Interviewer: The target is a bacterial nucleotidyltransferase domain-containing protein, or possibly one domain of it: MKDTGLSVATINILVEAFSKYPEIDDVILYGSRAKGNYTSRSDIDLVVKGIISRHIISKILLDLDDSDILYSVDLQSYNDLKNQELIDHIDRVGIVLYKK

The starting design is an 85-residue minibinder: NEDERSRARREREARQIFLEALRAYLERYRAAGDEDQVAEIEEAIANAERYSEDDMRYIFYYLLSRVPDKGLYRYYRRKLRAALQ

Predicted structure:
């Protein structure tokens, strides 16, 4: 697995949260942790593929807020992305953290 | 009792932070001309006194987790979490 700076415990918290939602097809890590240039304070930048509403995004963020996760999580729906450079980055270097 | 008073005080503090965040974002969306987001935030402000702690947490993520201002989001998320601990 590529070095993302995320512990197994952190990955397990994320996967457990995503597994509650059958609407999720994939969750992809992008940004500095996917590129390998993260710092100890870097957010976890995630994009979710599937039939994803604002409600589901909110529920996942609330679940993570209630967990032991130590990092700020940025979570967006892939289908809501408008910036083509970001979409290309995700498609090129994104790391799949969770697949249904 | 003391646990109830402490809880009520923390909830009042959290509500003030929640309202402050909503007003800061309202200013941003008004400047951007995003009338749908303005309407949603105005409704949340109008009903804020009725929201439970769980409602405020949900509404915060539903309305305020989106770009355009990740710095503002991170700031208020941190303040709200601290008030609720």
């Amino acid at each position: 697995m590529k070095d993302t700076g995320l512990s197994v415990a952190t990955i397990n918290i994320l996967v457990e949260a995503f597994s509650k939602y059958p609407e999720i097809d994939d969750v992809i890590l992008y940004g500095s942790r996917a590129k390998g240039n993260y710092t100890s304070r870097s957010d976890i930048d995630l994009v979710v593929k599937g039939i994803i509403s604002r409600h589901i995004i909110s529920k996942i963020l609330l679940d993570l807020d209630d967990s032991d996760i130590l990092y700020s999580v940025d979570l967006q729906s892939y289908n809501d992305l408008k910036n083509q450079e970001l979409i290309d980055h995700i498609d090129r270097v994104g790391i799949v953290l969770y697949k249904k | 009792n003391e646990d109830e008073r402490s809880r009520a005080r923390r909830e009042r503090e959290a509500r003030q932070i929640f309202l402050e965040a909503l007003r800061a974002y309202l200013e941003r969306y008004r400047a951007a001309g995003d009338e749908d987001q303005v309407a949603e935030i105005e409704e949340a402000i109008a009903n804020a006194e009725r929201y439970s702690e769980d409602d405020m947490r949900y509404i915060f993520y539903y309305l305020l987790s989106r770009v355009p201002d990740k710095g503002l989001y991170r700031y208020y998320r941190r303040k709200l979490r601290a008030a609720l601990q």

Where do they meet?

Designer: Mainly along the target helix running through Arg54, His55, Ser58, Leu61, Leu62, Asp65 and Asp66, and beside it at Asp43 and the strand carrying Val73 to Gln76. The binder faces this site mostly with helices 3 and 4. Every structure and outcome here is computed, not measured.

Interviewer: Each substitution is made in the binder's best sequence so far, the parent sequence. Tyr62, in helix 3, packs against target Arg54 and His55 and makes backbone hydrogen bonds with Arg54 and Ser58. What happens with Tyr62→Trp?

Designer: Predicted binding weakens, and the variant has no reliable docked position. The larger indole may not fit where the tyrosine lies.

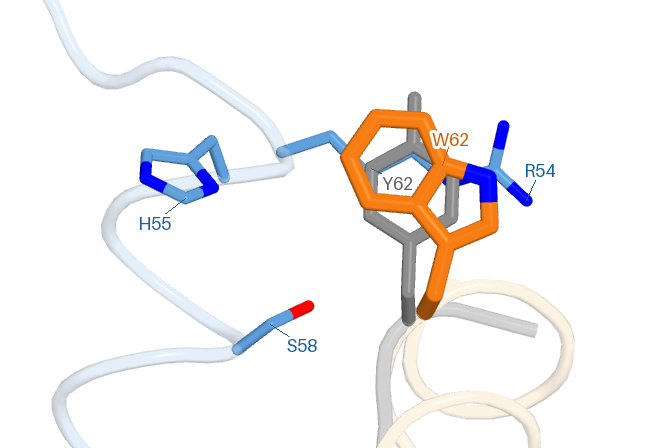
Tyr62→Trp near target Arg54, His55 and Ser58, with the old side chain gray, the new one orange and target residues blue. The close-ups each come from a single predicted structure, whose polar contacts are dashed; the text goes by what most predictions agree on, which may be fewer bonds.

Interviewer: Arg77, in helix 4, forms a salt bridge with target Asp65. Is Arg77→His favourable?

Designer: It is predicted to be neutral. Histidine only grazes Asp65, and binder Tyr61 loses its hydrogen bond to that residue. Binder Arg57 and Arg81 also pair with Asp65, which may cushion the loss.

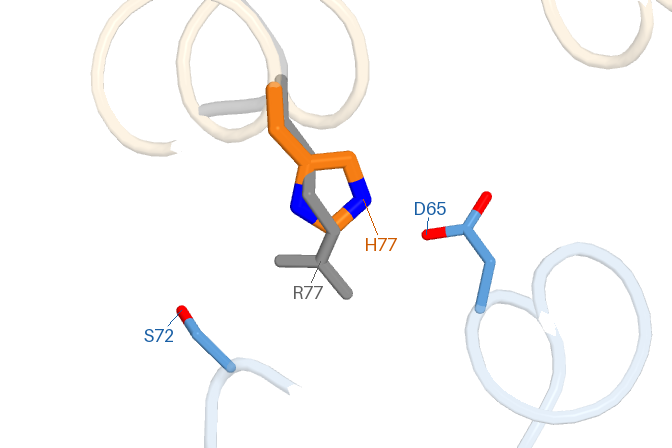
Arg77→His with target Asp65 and Ser72.

Interviewer: Back to Tyr62, lying against target Arg54 and His55. True or false: Tyr62→Gln binds about as well as the parent sequence?

Designer: False; predicted binding is far worse, with no dependable pose. Glutamine can hydrogen-bond, but probably cannot replace the ring's packing.

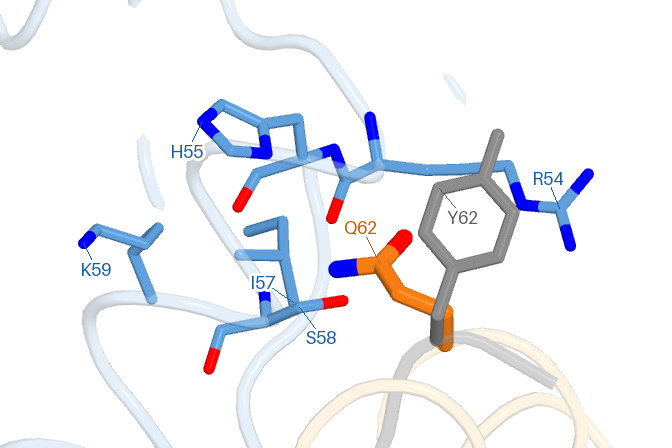
Tyr62→Gln overlaid on the parent pose, with target Arg54, His55, Ile57, Ser58 and Lys59.

Interviewer: Tyr61, in helix 3, packs against target Ser58, Leu61, Leu62 and Asp65, and hydrogen-bonds to Asp65. What does Tyr61→Ala do?

Designer: Computed binding falls sharply, and no convincing complex forms. A methyl group presumably leaves the leucines uncovered, and it offers Asp65 no hydrogen bond.

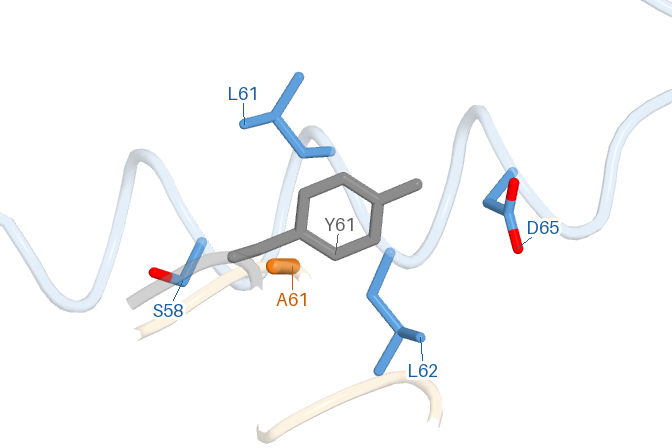
Tyr61→Ala with target Ser58, Leu61, Leu62 and Asp65.

Interviewer: Arg57, also in helix 3, rests on target Leu62 and forms salt bridges with Asp65 and Asp66. Is Arg57→Ile a favourable change?

Designer: No, it is predicted to be unfavourable, and the docking becomes uncertain. Isoleucine could suit a leucine neighbour, but has no charge for the aspartates.

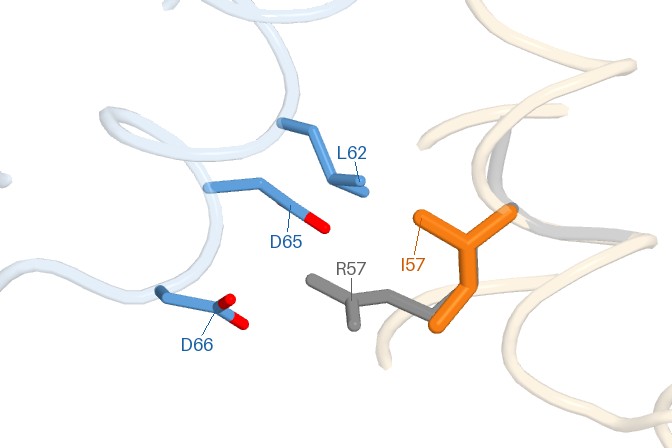
Arg57→Ile overlaid on the parent pose, with target Leu62, Asp65 and Asp66.

Interviewer: Tyr73, in helix 4, only brushes target Val73. Suppose I claim Tyr73→Asn leaves binding about equal.

Designer: False; the variant is expected to bind worse and lacks a trustworthy pose. So light a contact doesn't explain that. The ring might support the binder's own fold.

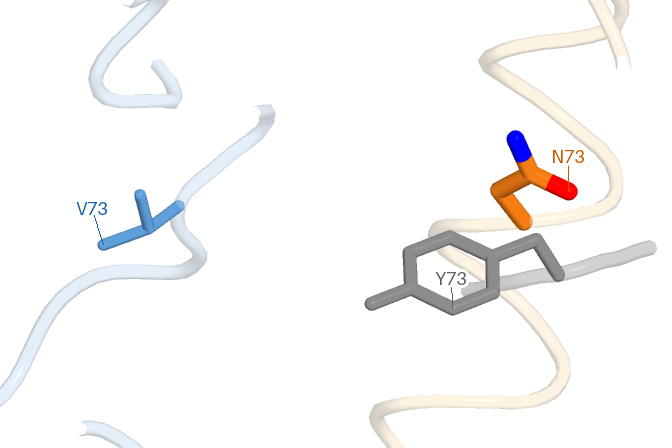
Tyr73→Asn with target Val73.

Interviewer: Val67, in the loop between helices 3 and 4, makes glancing contact with target Gln76. What happens with Val67→Leu?

Designer: Predicted binding is roughly unchanged. Leucine finds no lasting target contact. Binder Arg66 gains packing on target Arg54, Arg74 replaces Lys70 as the partner of target Asp45, and Arg81 loses its hydrogen bond to the target's Asp65 backbone. These shifts seem to balance.

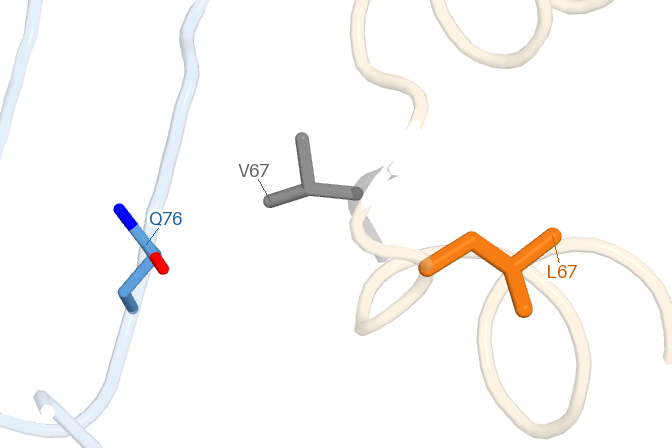
Val67→Leu with target Gln76.

Interviewer: Tyr58, in helix 3, packs against target His55 and Ser58 and hydrogen-bonds to His55. Does Tyr58→Phe help?

Designer: It neither helps nor harms in the prediction. Phenylalanine loses the hydrogen bond, keeps the packing and adds target Leu62, suggesting that the hydroxyl is dispensable.

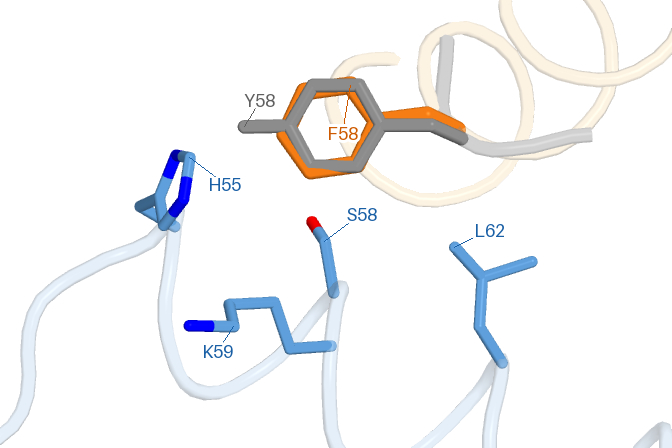
Tyr58→Phe with target His55, Ser58, Lys59 and Leu62.

Interviewer: Take Arg57 again, spanning target Leu62, Asp65 and Asp66. Arg57→His binds about equally: true or false?

Designer: False; modelled binding is much worse, with no settled pose. Histidine is shorter and mostly uncharged, so, like isoleucine, it probably cannot bridge the acidic pair.

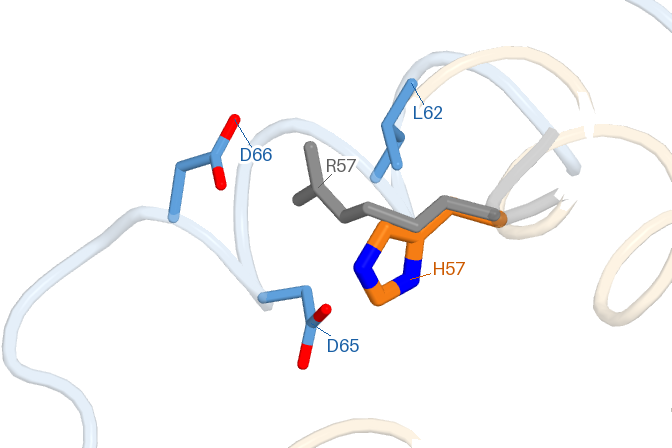
Arg57→His overlaid on the parent pose, with target Leu62, Asp65 and Asp66.

Interviewer: Tyr61 covers target Ser58, Leu61 and Leu62 and bonds to Asp65. What happens with Tyr61→His?

Designer: Predicted binding improves greatly, and this becomes the parent sequence. Histidine keeps those contacts, though it no longer packs against Asp65. Binder Arg77 gains a hydrogen bond to the target's Val73 backbone and Arg66 packs against target Arg54, while Lys70 loses target Asp45. The smaller ring may let the surfaces settle together better.

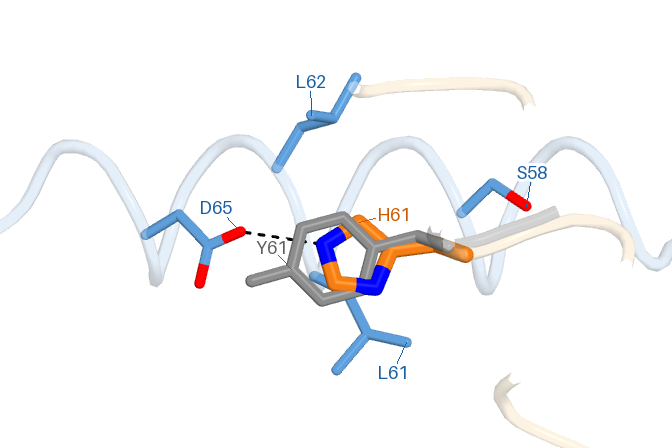
Tyr61→His with target Ser58, Leu61, Leu62 and Asp65.

Interviewer: Glu40, in helix 2, forms a salt bridge with target Arg54. Is Glu40→Tyr favourable?

Designer: No, the prediction is strongly unfavourable, and the binder's placement becomes unreliable. Arg54 loses its acidic partner, which may matter especially with the binder's positive Arg66 close by.

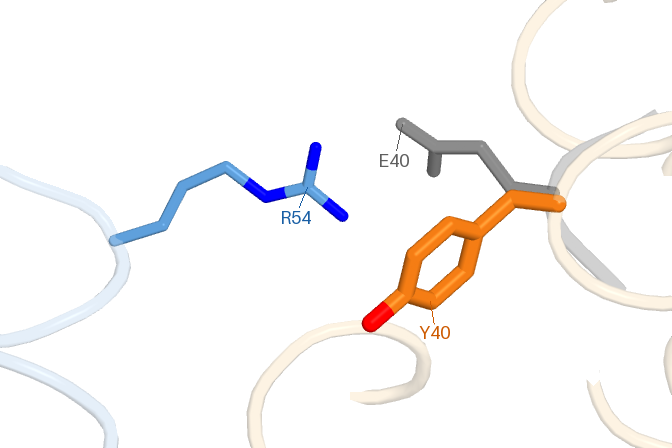
Glu40→Tyr overlaid on the parent pose, with target Arg54.

Interviewer: Arg77 now pairs with target Asp65 and hydrogen-bonds to the backbone of Leu61 and Val73. True or false: Arg77→Lys binds about equally?

Designer: False; it is predicted to bind far worse, without a credible pose. Lysine keeps the charge, but probably cannot span those partners as arginine's forked tip does. Histidine's neutral result belongs to the starting design, which lacks these backbone bonds.

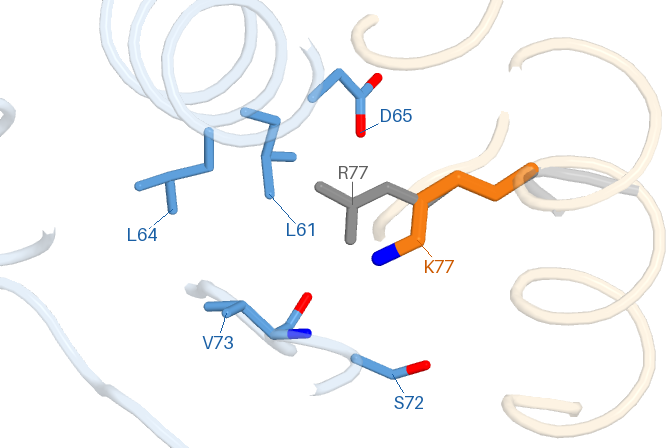
Arg77→Lys overlaid on the parent pose, with target Leu61, Leu64, Asp65, Ser72 and Val73.

Interviewer: Tyr62 still lies against target Arg54 and His55. What does Tyr62→Gln do with His61 next door?

Designer: Computed binding again drops steeply, and the pose is uncertain. The ring appears necessary in both backgrounds.

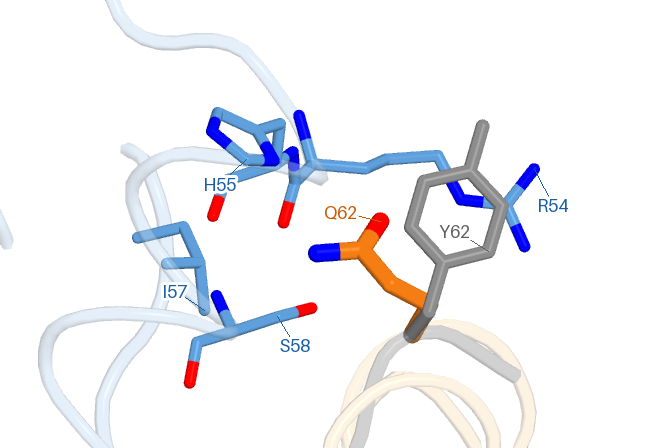
Tyr62→Gln overlaid on the His61 parent pose, with target Arg54, His55, Ile57 and Ser58.

Interviewer: His61 packs against target Ser58, Leu61 and Leu62 and hydrogen-bonds to Asp65. Is His61→Ile favourable?

Designer: No, predicted binding is weaker. Isoleucine keeps the packing but loses the hydrogen bond. Binder Tyr62 trades its backbone bond with target Ser58 for packing, and Arg77 lets go of target Val73. Given the tyrosine and alanine results, this position seems to prefer a compact ring that also donates a hydrogen bond.

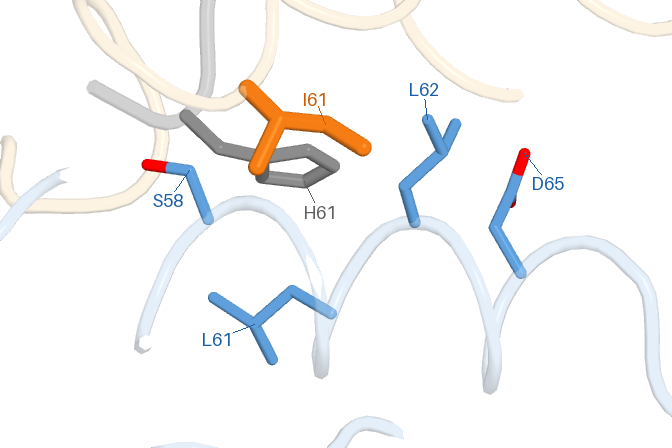
His61→Ile with target Ser58, Leu61, Leu62 and Asp65.

Interviewer: Binder Ser65, in the loop after helix 3, just skims target Ile57, Leu61 and Asp74. I claim Ser65→Tyr binds about equally.

Designer: False; it is predicted to bind far better and becomes the parent sequence, retaining His61. Tyrosine packs against target Arg54, Ile57, Leu61 and Gln76, and makes a backbone hydrogen bond with Gln76. It likely fills a partly hydrophobic space between helix and strand that serine leaves open.

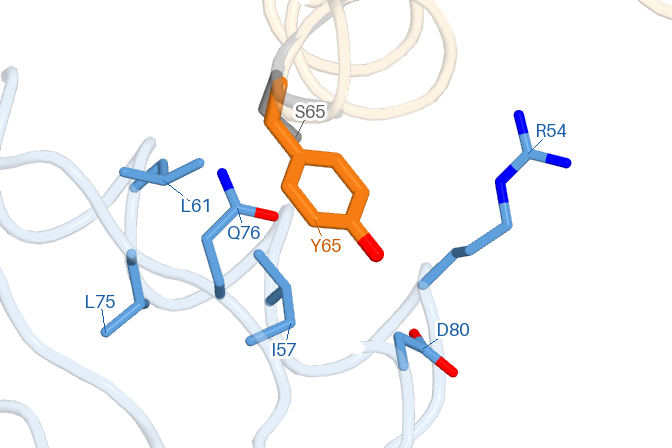
Ser65→Tyr with target Arg54, Ile57, Leu61, Leu75, Gln76 and Asp80.

Interviewer: Neighbouring Arg66 packs against target Arg54, putting two positive charges close together. What happens with Arg66→Pro?

Designer: Modelled binding gets much weaker. Proline makes no stable target contact. Binder Tyr65 loses its Arg54 packing and Gln76 bond, though it gains a hydrogen bond to target Asp74. Binder Tyr58 shifts from target Leu62 to Lys59, and Tyr62 adds packing on Ser58. Proline's rigidity may distort the loop, outweighing any relief from repulsion.

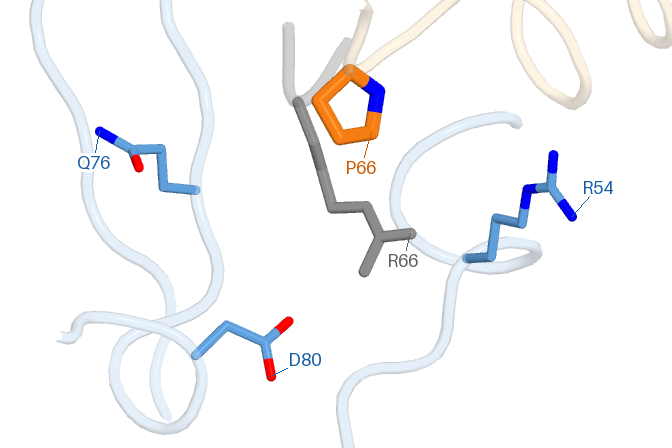
Arg66→Pro with target Arg54, Gln76 and Asp80.

Interviewer: Gln37, in helix 2, has no consistent contact with the target. Is Gln37→Glu favourable?

Designer: Neutral, by prediction. Glutamate makes no steady contact either, so the added charge probably sits too far away to matter. The parent sequence stays.

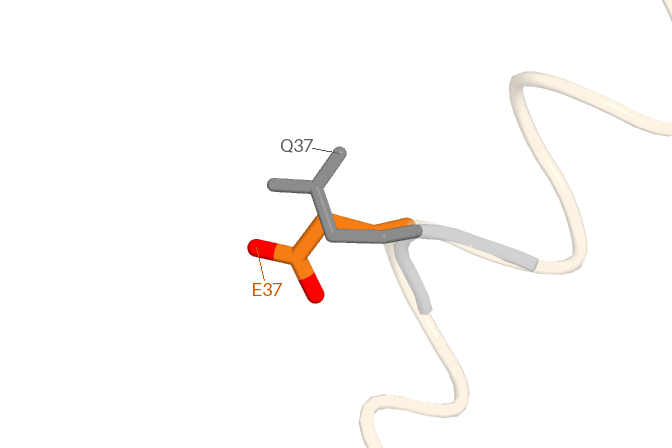
Gln37→Glu, with no target residue near enough to draw.

Interviewer: Which design is best overall?

Designer: The one carrying Tyr61→His/Ser65→Tyr, which has a confidently modelled interface and is predicted to bind far better than the start: NEDERSRARREREARQIFLEALRAYLERYRAAGDEDQVAEIEEAIANAERYSEDDMRYIFHYLLYRVPDKGLYRYYRRKLRAALQ

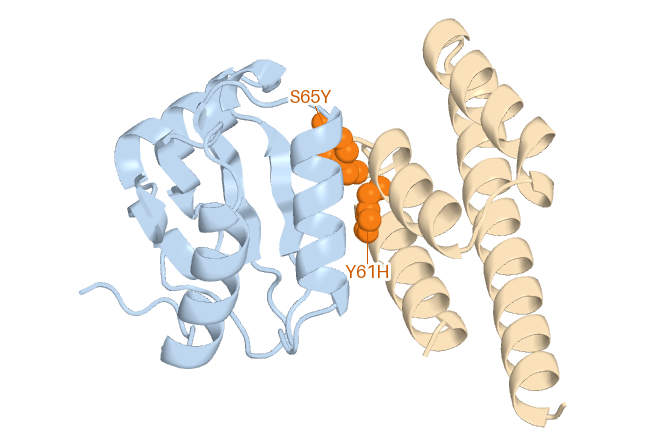
The final complex, with the target pale blue, the binder pale orange and the changed side chains as orange spheres.

Interviewer: So what does this target want from a binder?

Designer: The predictions favour a row of rings along the target helix. At binder position 61, histidine covers the target's leucines while bonding to Asp65. Tyrosine suits 62, against target Arg54 and His55, and 65, reaching target Ile57, Leu61 and Gln76. Position 58 accepts tyrosine or phenylalanine.

Around those rings, they favour matched charges: binder Glu40 for target Arg54, Arg57 for the target's Asp65 and Asp66 region, and Arg77 for Asp65 and the nearby backbone. Binder Lys70, Arg74 and Arg81 also meet target aspartates, though their importance is untested.

They disfavour tryptophan or glutamine at binder position 62, alanine or isoleucine at 61, isoleucine or histidine at 57, tyrosine at 40, lysine at 77 and proline at 66. They also favour keeping Tyr73 over asparagine, however little it touches the target.